Side-chain replacements in a minibinder designed against NusA

The target is transcription elongation factor NusA from Thermoprotei, possibly a single domain of it: MKIPLDYICVKSGILCPRCQKLVDSGVVSNLDVEIMRLLLDIEENDPQFKFLKESTYIRAVQYGRMLVVILDIPNAVSQHLLARLGRVLADRLGGIKVRIVKNSRDLKSMVSQIVAPARIMGINTVWLPDGTVQHVIRMSRYDARLLPASMRDIEMLLSQLFKYHFRIRLV

The starting design is a 66-residue minibinder: GIKAVIVRNDDGNTVEITSDGIYMIHNADDEVDEAFLRQAARAARRYAPELGISDLTLRRFLEALQ

Structure prediction before any mutation:
Amino acid sequence: MKIPLDYICVKSGILCPRCQKLVDSGVVSNLDVEIMRLLLDIEENDPQFKFLKESTYIRAVQYGRMLVVILDIPNAVSQHLLARLGRVLADRLGGIKVRIVKNSRDLKSMVSQIVAPARIMGINTVWLPDGTVQHVIRMSRYDARLLPASMRDIEMLLSQLFKYHFRIRLV
Amino acid sequence: GIKAVIVRNDDGNTVEITSDGIYMIHNADDEVDEAFLRQAARAARRYAPELGISDLTLRRFLEALQ
């Protein structure tokens, strides 16, 4: 797996000056260091996740008991395999909920992976004169019951993960 | 003067470009329609002076389409 820090720094937990500067500046979080270390260990010791060898680590965000990990995955990988990786990582982290997300420029695709098996109907976006950008995710009441966390936790997680304000509207 | 410019595709995805804001409706089951996005970007650039769209709004909208 390609990572934004030196492998030795991540594996040892002892950061060189360059890696420490990236963490101190907020380019890489302390959570990212821990998640990268766990994923590298899984890659090394579990052949079913060999797709990680060609993947790139992007970032992780945790809000409440839900963790999202974004990977740039050049190979075709099924959602079932990503869900399995998420369960393995969740077990290592003491049973929090984990979503392994295949990076995409399509915001709908990213959100859909995070909220699965809940489905979204669409996203309404507004760009206001004051520079505010707001995304309203449209979802049925049925699919809202399938969310992996509370609506508020999902909104906060998405807002931290992306630089936008998110609201879920039940239709 | 023009008060708004509206760009739609066949799937009902819509961008409304006004001095009060740019409003986009995007349905989840649609693939990314690059032609729609390019048309919306062209319309925003072309009509920005006439519509009085703020430079900040225009910049943020165009960044989101890249």

The site centers on an exposed target strand running from M121 to L128, together with the following loop and nearby K108 and R138. The binder's third strand pairs with it through backbone hydrogen bonds, while the binder's second helix lies over target W127. Below, residues numbered up to 66 belong to the binder, and those above 100 to the target. All structures and changes in binding come from computation, and none has been confirmed by measurement. Each variant is built on, and compared with, the current lead, initially the starting design.

Variant 1. With I22F and L56R, predicted binding is reduced. In the lead, I22 forms a backbone hydrogen bond with target W127 and packs against it, while L56 rests on G131. The variant cannot be placed reliably on the target. Phenylalanine may crowd the tryptophan, but the paired replacements cannot be judged separately.

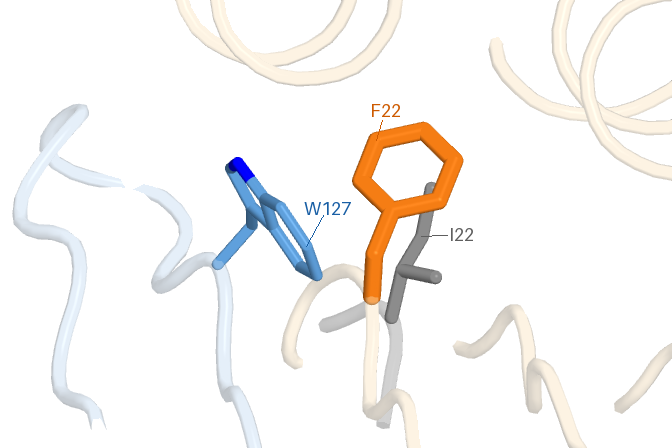
I22F beside target W127, with the old side chain gray, the new one orange and target residues blue. Dashes in these pictures mark polar contacts in a single prediction; some don't hold up in repeat predictions, and the text doesn't count them.

Variant 2. With I25S, S54P and L56R, predicted binding is improved. I25 only grazes the target, whereas the serine hydroxyl hydrogen bonds to N124, a suitably polar partner. P54 packs against P129, which serine hardly reaches, and T57 gains a hydrogen bond to the P129 backbone. Position 56 loses its packing on G131 without finding a steady substitute, and R60 also stops packing there. No single replacement can be credited, and all three enter the current lead.

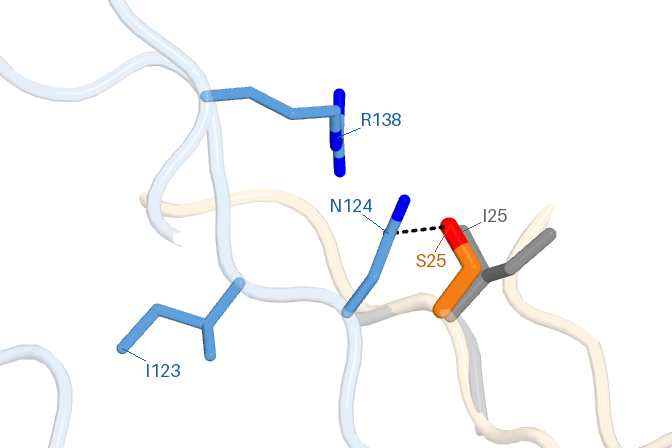
I25S with target I123, N124 and R138.

Variant 3. F61L is predicted to be strongly deleterious. F61 packs on target W127 from the binder's second helix, and with leucine no dependable complex is modelled. Leucine is also hydrophobic, so the size and flat aromatic face of phenylalanine probably matter here.

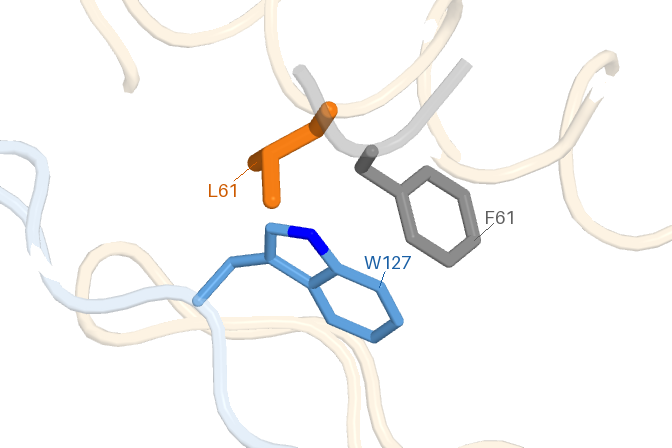
F61L near target W127, overlaid on the lead's pose.

Variant 4. I22W greatly underperforms in silico. The binding mode becomes uncertain, so the fate of the I22 backbone bond and packing with W127 cannot be read. A plausible explanation is that a second indole ring does not fit where F61 and M24 already gather around the target's tryptophan.

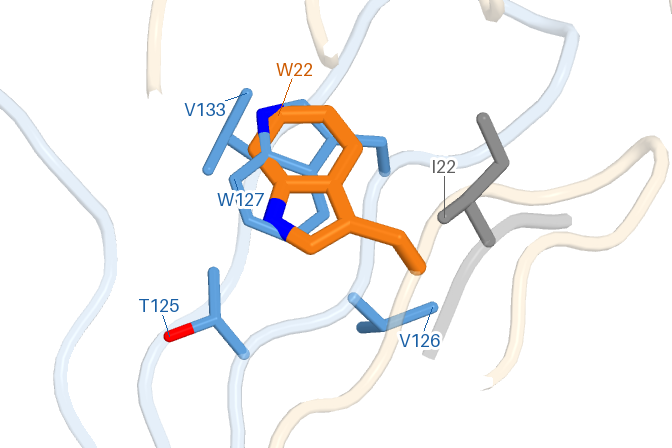
I22W with target T125, V126, W127 and V133, overlaid on the lead's pose.

Variant 5. Combining I22V, M24Q and D30Y sharply decreases predicted affinity. I22 and M24 both pair with the target strand and pack on W127, while D30 only brushes K108. No reliable pose emerges. Shortening one hydrophobic side chain and making another polar could loosen the packing, although the tyrosine may also contribute.

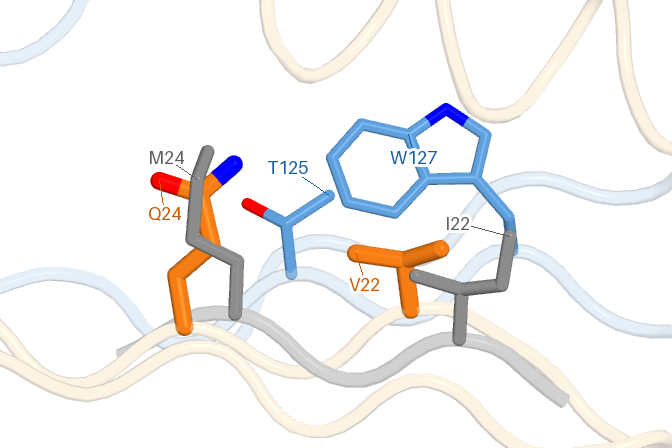
M24Q and I22V with target T125 and W127, overlaid on the lead's pose.

Variant 6. A28S is predicted to be harmful. A28, in the loop after the binder's pairing strand, packs on target I120 and M121 and forms a backbone hydrogen bond with M121. The serine variant has no well-defined placement. Its hydroxyl may give up water without finding a partner on this nonpolar patch.

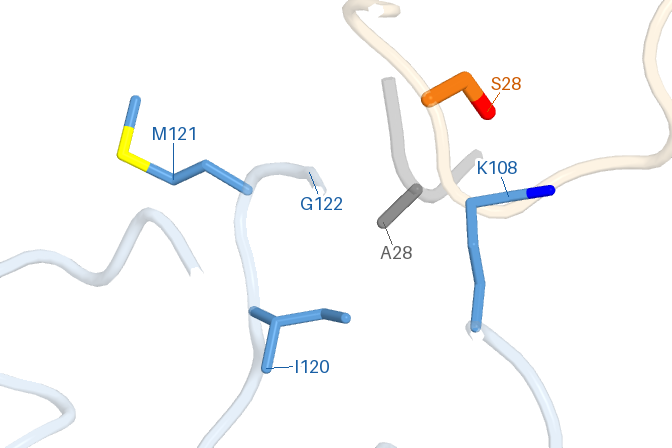
A28S with target K108, I120, M121 and G122, overlaid on the lead's pose.

Variant 7. With N27W and A28V, predicted binding is greatly reduced, and the modelled complex is unreliable. Tryptophan removes the amide of N27, a residue that hydrogen bonds to target R138, and valine adds branching where alanine sits against I120 and M121. Either could be responsible, though a tight space at position 28 would also fit the serine result.

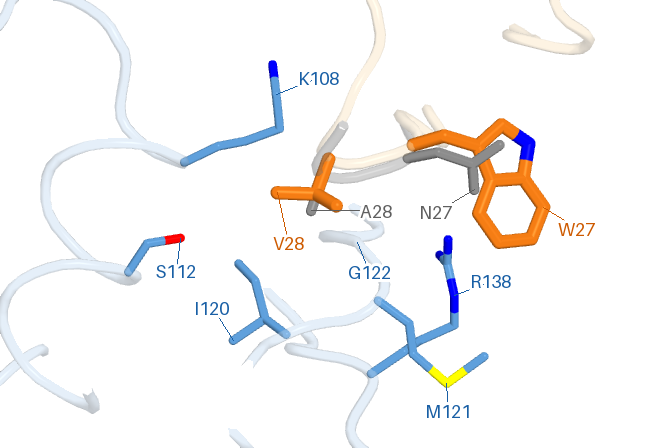
A28V and N27W with target K108, I120, M121 and R138.

Variant 8. Y23E outperforms the current lead in silico. Tyrosine packs only on target V126. Glutamate keeps that contact, packs on and hydrogen bonds to N124, and forms a salt bridge with R169, although S25 loses its own bond to N124. The carboxylate appears to suit this polar, positively charged side of the target strand, and E23 is carried forward.

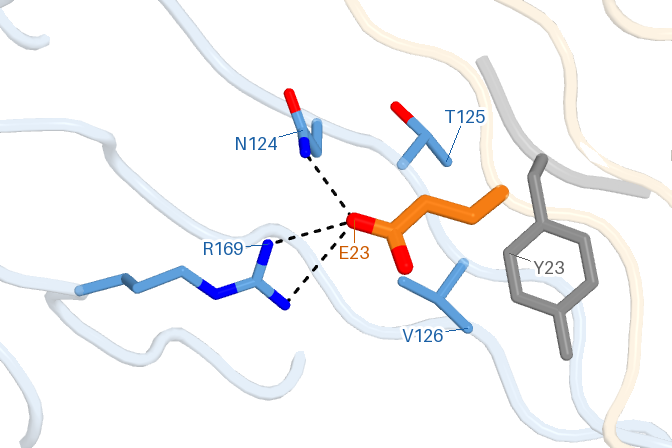
Y23E with target N124, T125, V126 and R169.

Variant 9. Together, P54Y, R56H and F61T are predicted to be very harmful. In the lead, P54 packs on target P129 and F61 on W127, while R56 has no steady partner. The variant yields no trustworthy pose. Loss of the F61 ring is a likely cause, given variant 3, but it is not isolated here.

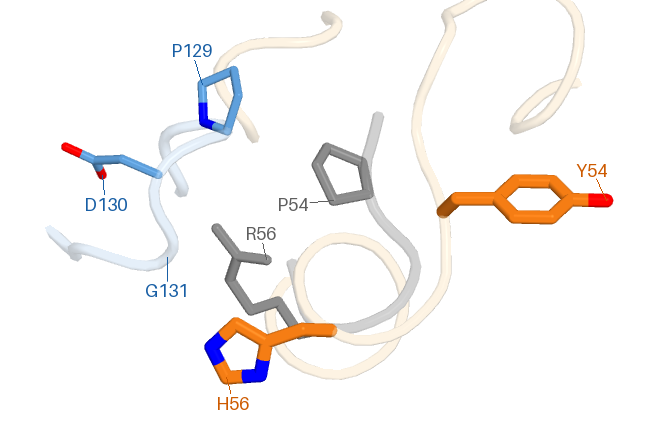
P54Y and R56H with target P129, D130 and G131, overlaid on the lead's pose.

Variant 10. E23W decreases predicted affinity. Like the original tyrosine, tryptophan packs only on V126, so the N124 contacts and the R169 salt bridge disappear. Both comparisons suggest that aromatic surface is a poor substitute for complementary charge and hydrogen bonding at this position.

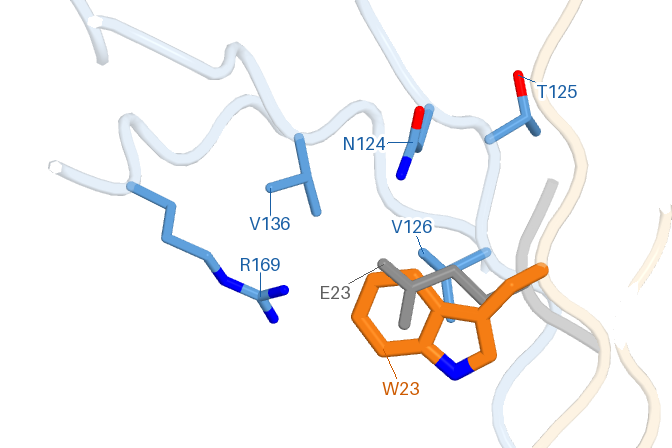
E23W with target N124, V126 and R169.

Variant 11. With M24K, predicted binding is essentially unchanged. Lysine preserves both the backbone hydrogen bond with target T125 and the packing on W127, and S25 regains its bond to N124. The long hydrocarbon stem of lysine probably stands in for methionine while its charge stays exposed. The current lead keeps M24.

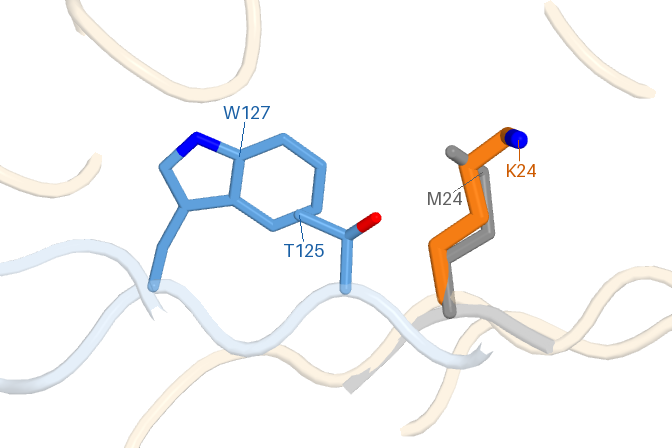
M24K with target T125 and W127.

Variant 12. V32P is predicted to be beneficial. In these models neither valine nor proline makes a steady target contact from this loop position, and the only gain is distant packing of T57 on P129. Proline may stiffen the loop, but the contacts do not explain the result. P32 joins the current lead.

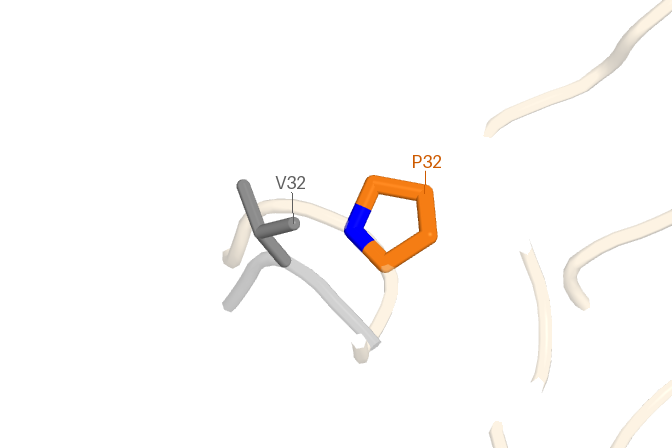
V32P, with the previous binder overlaid on the new pose and no target residue close enough to draw.

Variant 13. With H26E and R60S, predicted affinity increases. In the lead, H26 only grazes N124. Glutamate forms a salt bridge with target K108, and its backbone hydrogen bonds to I123 and R138. Nearby, A28 recovers its I120 packing and M121 backbone bond, and the D30 backbone bonds to K108. S60 gives up arginine's bond to the G131 backbone and scarcely reaches W127 and V133, while T57 stops packing on P129. Charge pairing may secure this end of the strand, though the two effects are not separated. Both replacements are kept.

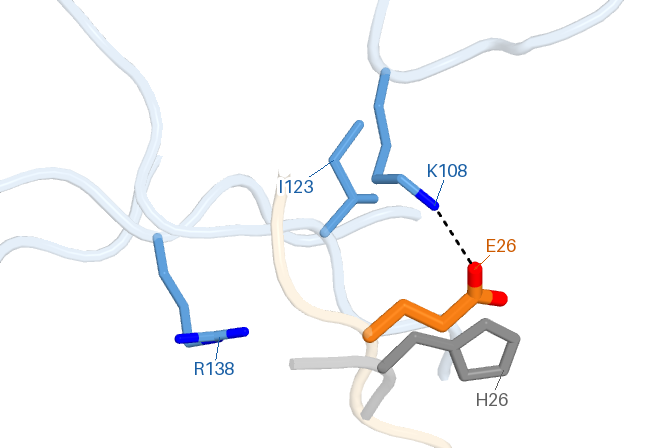
H26E with target K108, I123 and R138.

Variant 14. I22D is predicted to be highly deleterious. It exchanges a hydrophobic side chain packed on W127 for a short, charged one, and no credible complex results. Burying a carboxylate without a partner is costly. Taken with I22W, this suggests that position 22 is selective for both nonpolar character and shape.

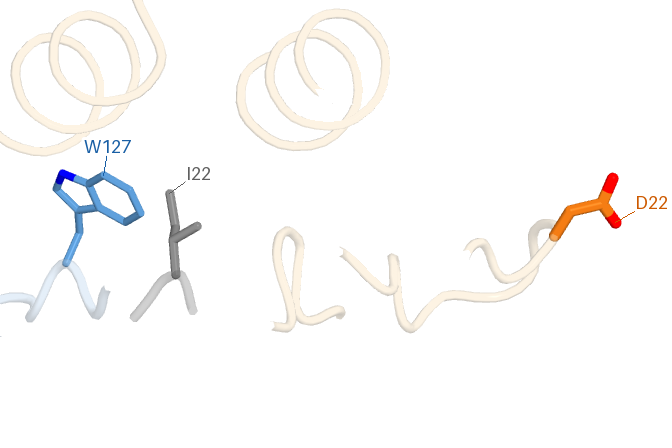
I22D beside target W127, overlaid on the lead's pose.

Variant 15. I22Y with E26Y underperforms by a wide margin in silico, and its position on the target is uncertain. One tyrosine brings a bulky ring to the I22 site against W127, and the other removes the charge that pairs with K108. Disturbing both ends of the strand probably matters, but the share of each is unknown.

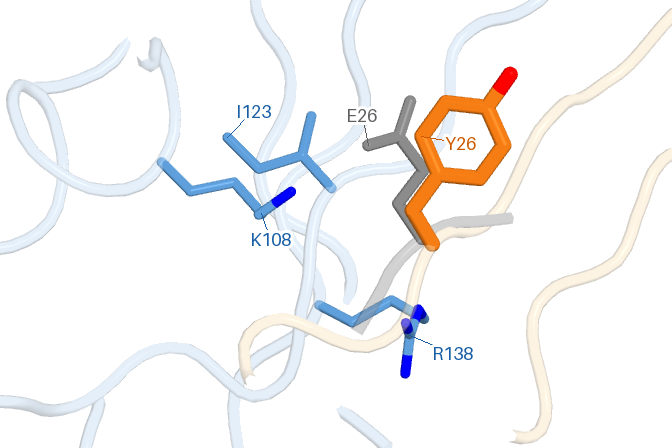
E26Y with target K108, I123 and R138, overlaid on the lead's pose.

Variant 16. With I22M, E23I and A64S, predicted binding is much reduced. M22 only skims the target from V126 to P129, while I23 takes over the backbone bond and packing with W127, suggesting that the strand slips by one residue. The E23 contacts with N124, V126 and R169 vanish, as does the N27 bond to R138. S64 still packs on W127, as alanine does. The altered pairing may explain the loss, but cannot be assigned to one replacement.

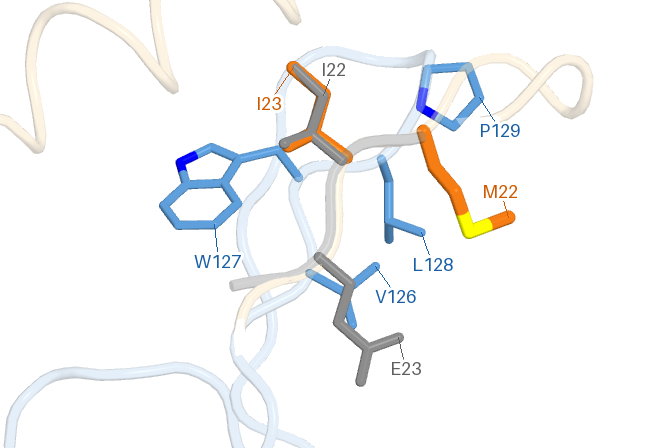
E23I and I22M with target V126, W127, L128 and P129, the previous binder overlaid on the new pose.

Variant 17. D20N, I22Q and T57I together cause a large decrease in predicted affinity, leaving no reliable pose. D20 is peripheral, just reaching L128 and P129. I22, however, packs on W127, and T57 packs on W127 and L128 while hydrogen bonding to the backbone of L128 and P129. Adding polarity at 22 and removing the hydroxyl at 57 could each mismatch the local surface.

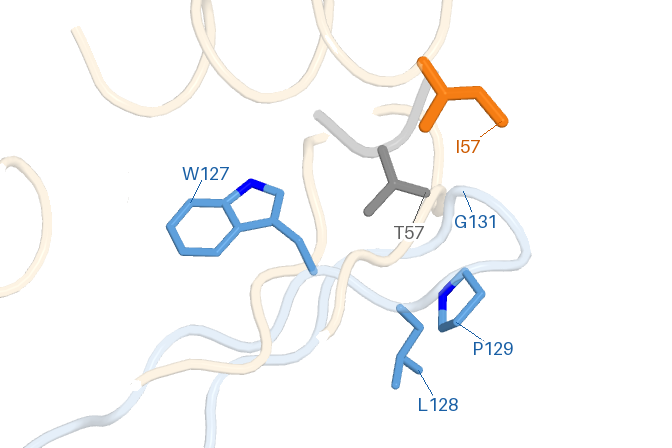
T57I with target W127, L128, P129 and G131, overlaid on the lead's pose.

Variant 18. E23K with P54R is predicted to be strongly harmful. K23 keeps only the V126 packing and brings a positive charge toward R169 in place of the salt bridge. R54 makes just slight contact with P129, and the lead's R56 bond to that residue's backbone is lost, as is the D30 bond to K108. New packing by E26 on K108 and A28 on M121, a Q66 backbone bond to R105, and relief of the like-charge approach between E31 and D106 evidently do not compensate. Charge reversal is a likely contributor, though not tested alone.

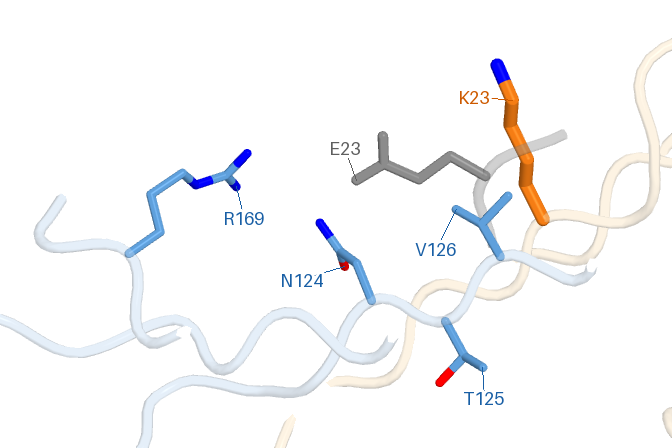
E23K with target N124, T125, V126 and R169.

Variant 19. E26R reduces predicted binding. Arginine makes no steady contact, forfeiting the K108 salt bridge and the backbone bonds to I123 and R138. N27 also releases R138, and A28 loses I120 and M121. Repulsion from the target's K108 and R138 may lift this end of the strand away.

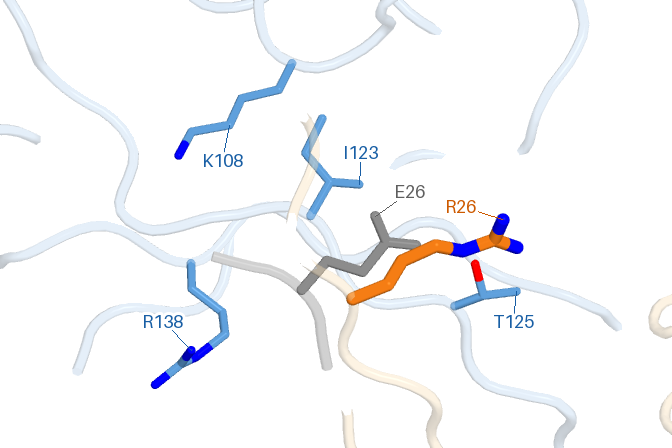
E26R with target K108, I123, T125 and R138.

The best design overall is variant 13, which carries Y23E, I25S, H26E, V32P, S54P, L56R and R60S. It greatly outperforms the starting design in silico, and its interface is modelled with confidence. In that model, S25 hydrogen bonds to N124, and R56 packs on D130 and G131 while bonding to the backbone of P129 and D130.

Its sequence is: GIKAVIVRNDDGNTVEITSDGIEMSENADDEPDEAFLRQAARAARRYAPELGIPDRTLRSFLEALQ

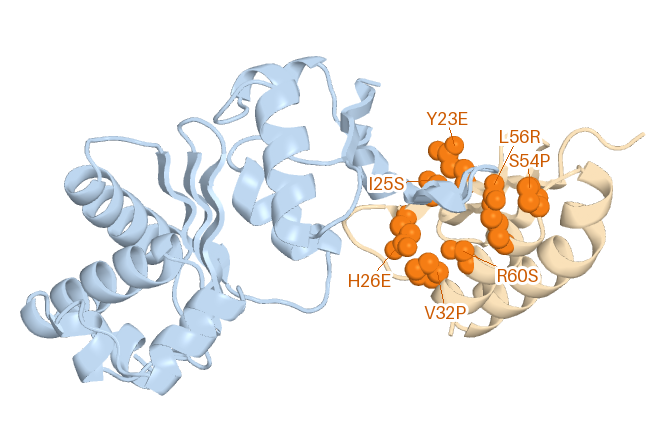
The whole final complex, with the target pale blue, the binder pale orange and side chains that differ from the start as orange spheres.

For this target, the predictions favor a binder strand that pairs in register through the backbones of positions 22, 24 and 26, continuing to A28. Around target W127, they favor isoleucine at 22 and an aromatic ring at 61, supported by T57 and A64, with a long methionine or lysine side chain at 24. Toward the target's basic residues, they favor glutamate at 23 for R169 and at 26 for K108, with N27 reaching R138. Alanine suits position 28 against I120, and proline is favored at 32 for reasons that remain unclear. S25, P54, R56 and S60 have support only in combination. The changes to avoid, according to these models, are bulk or charge at 22, loss of the ring at 61, a larger or polar residue at 28, and aromatic or positively charged side chains in place of either glutamate.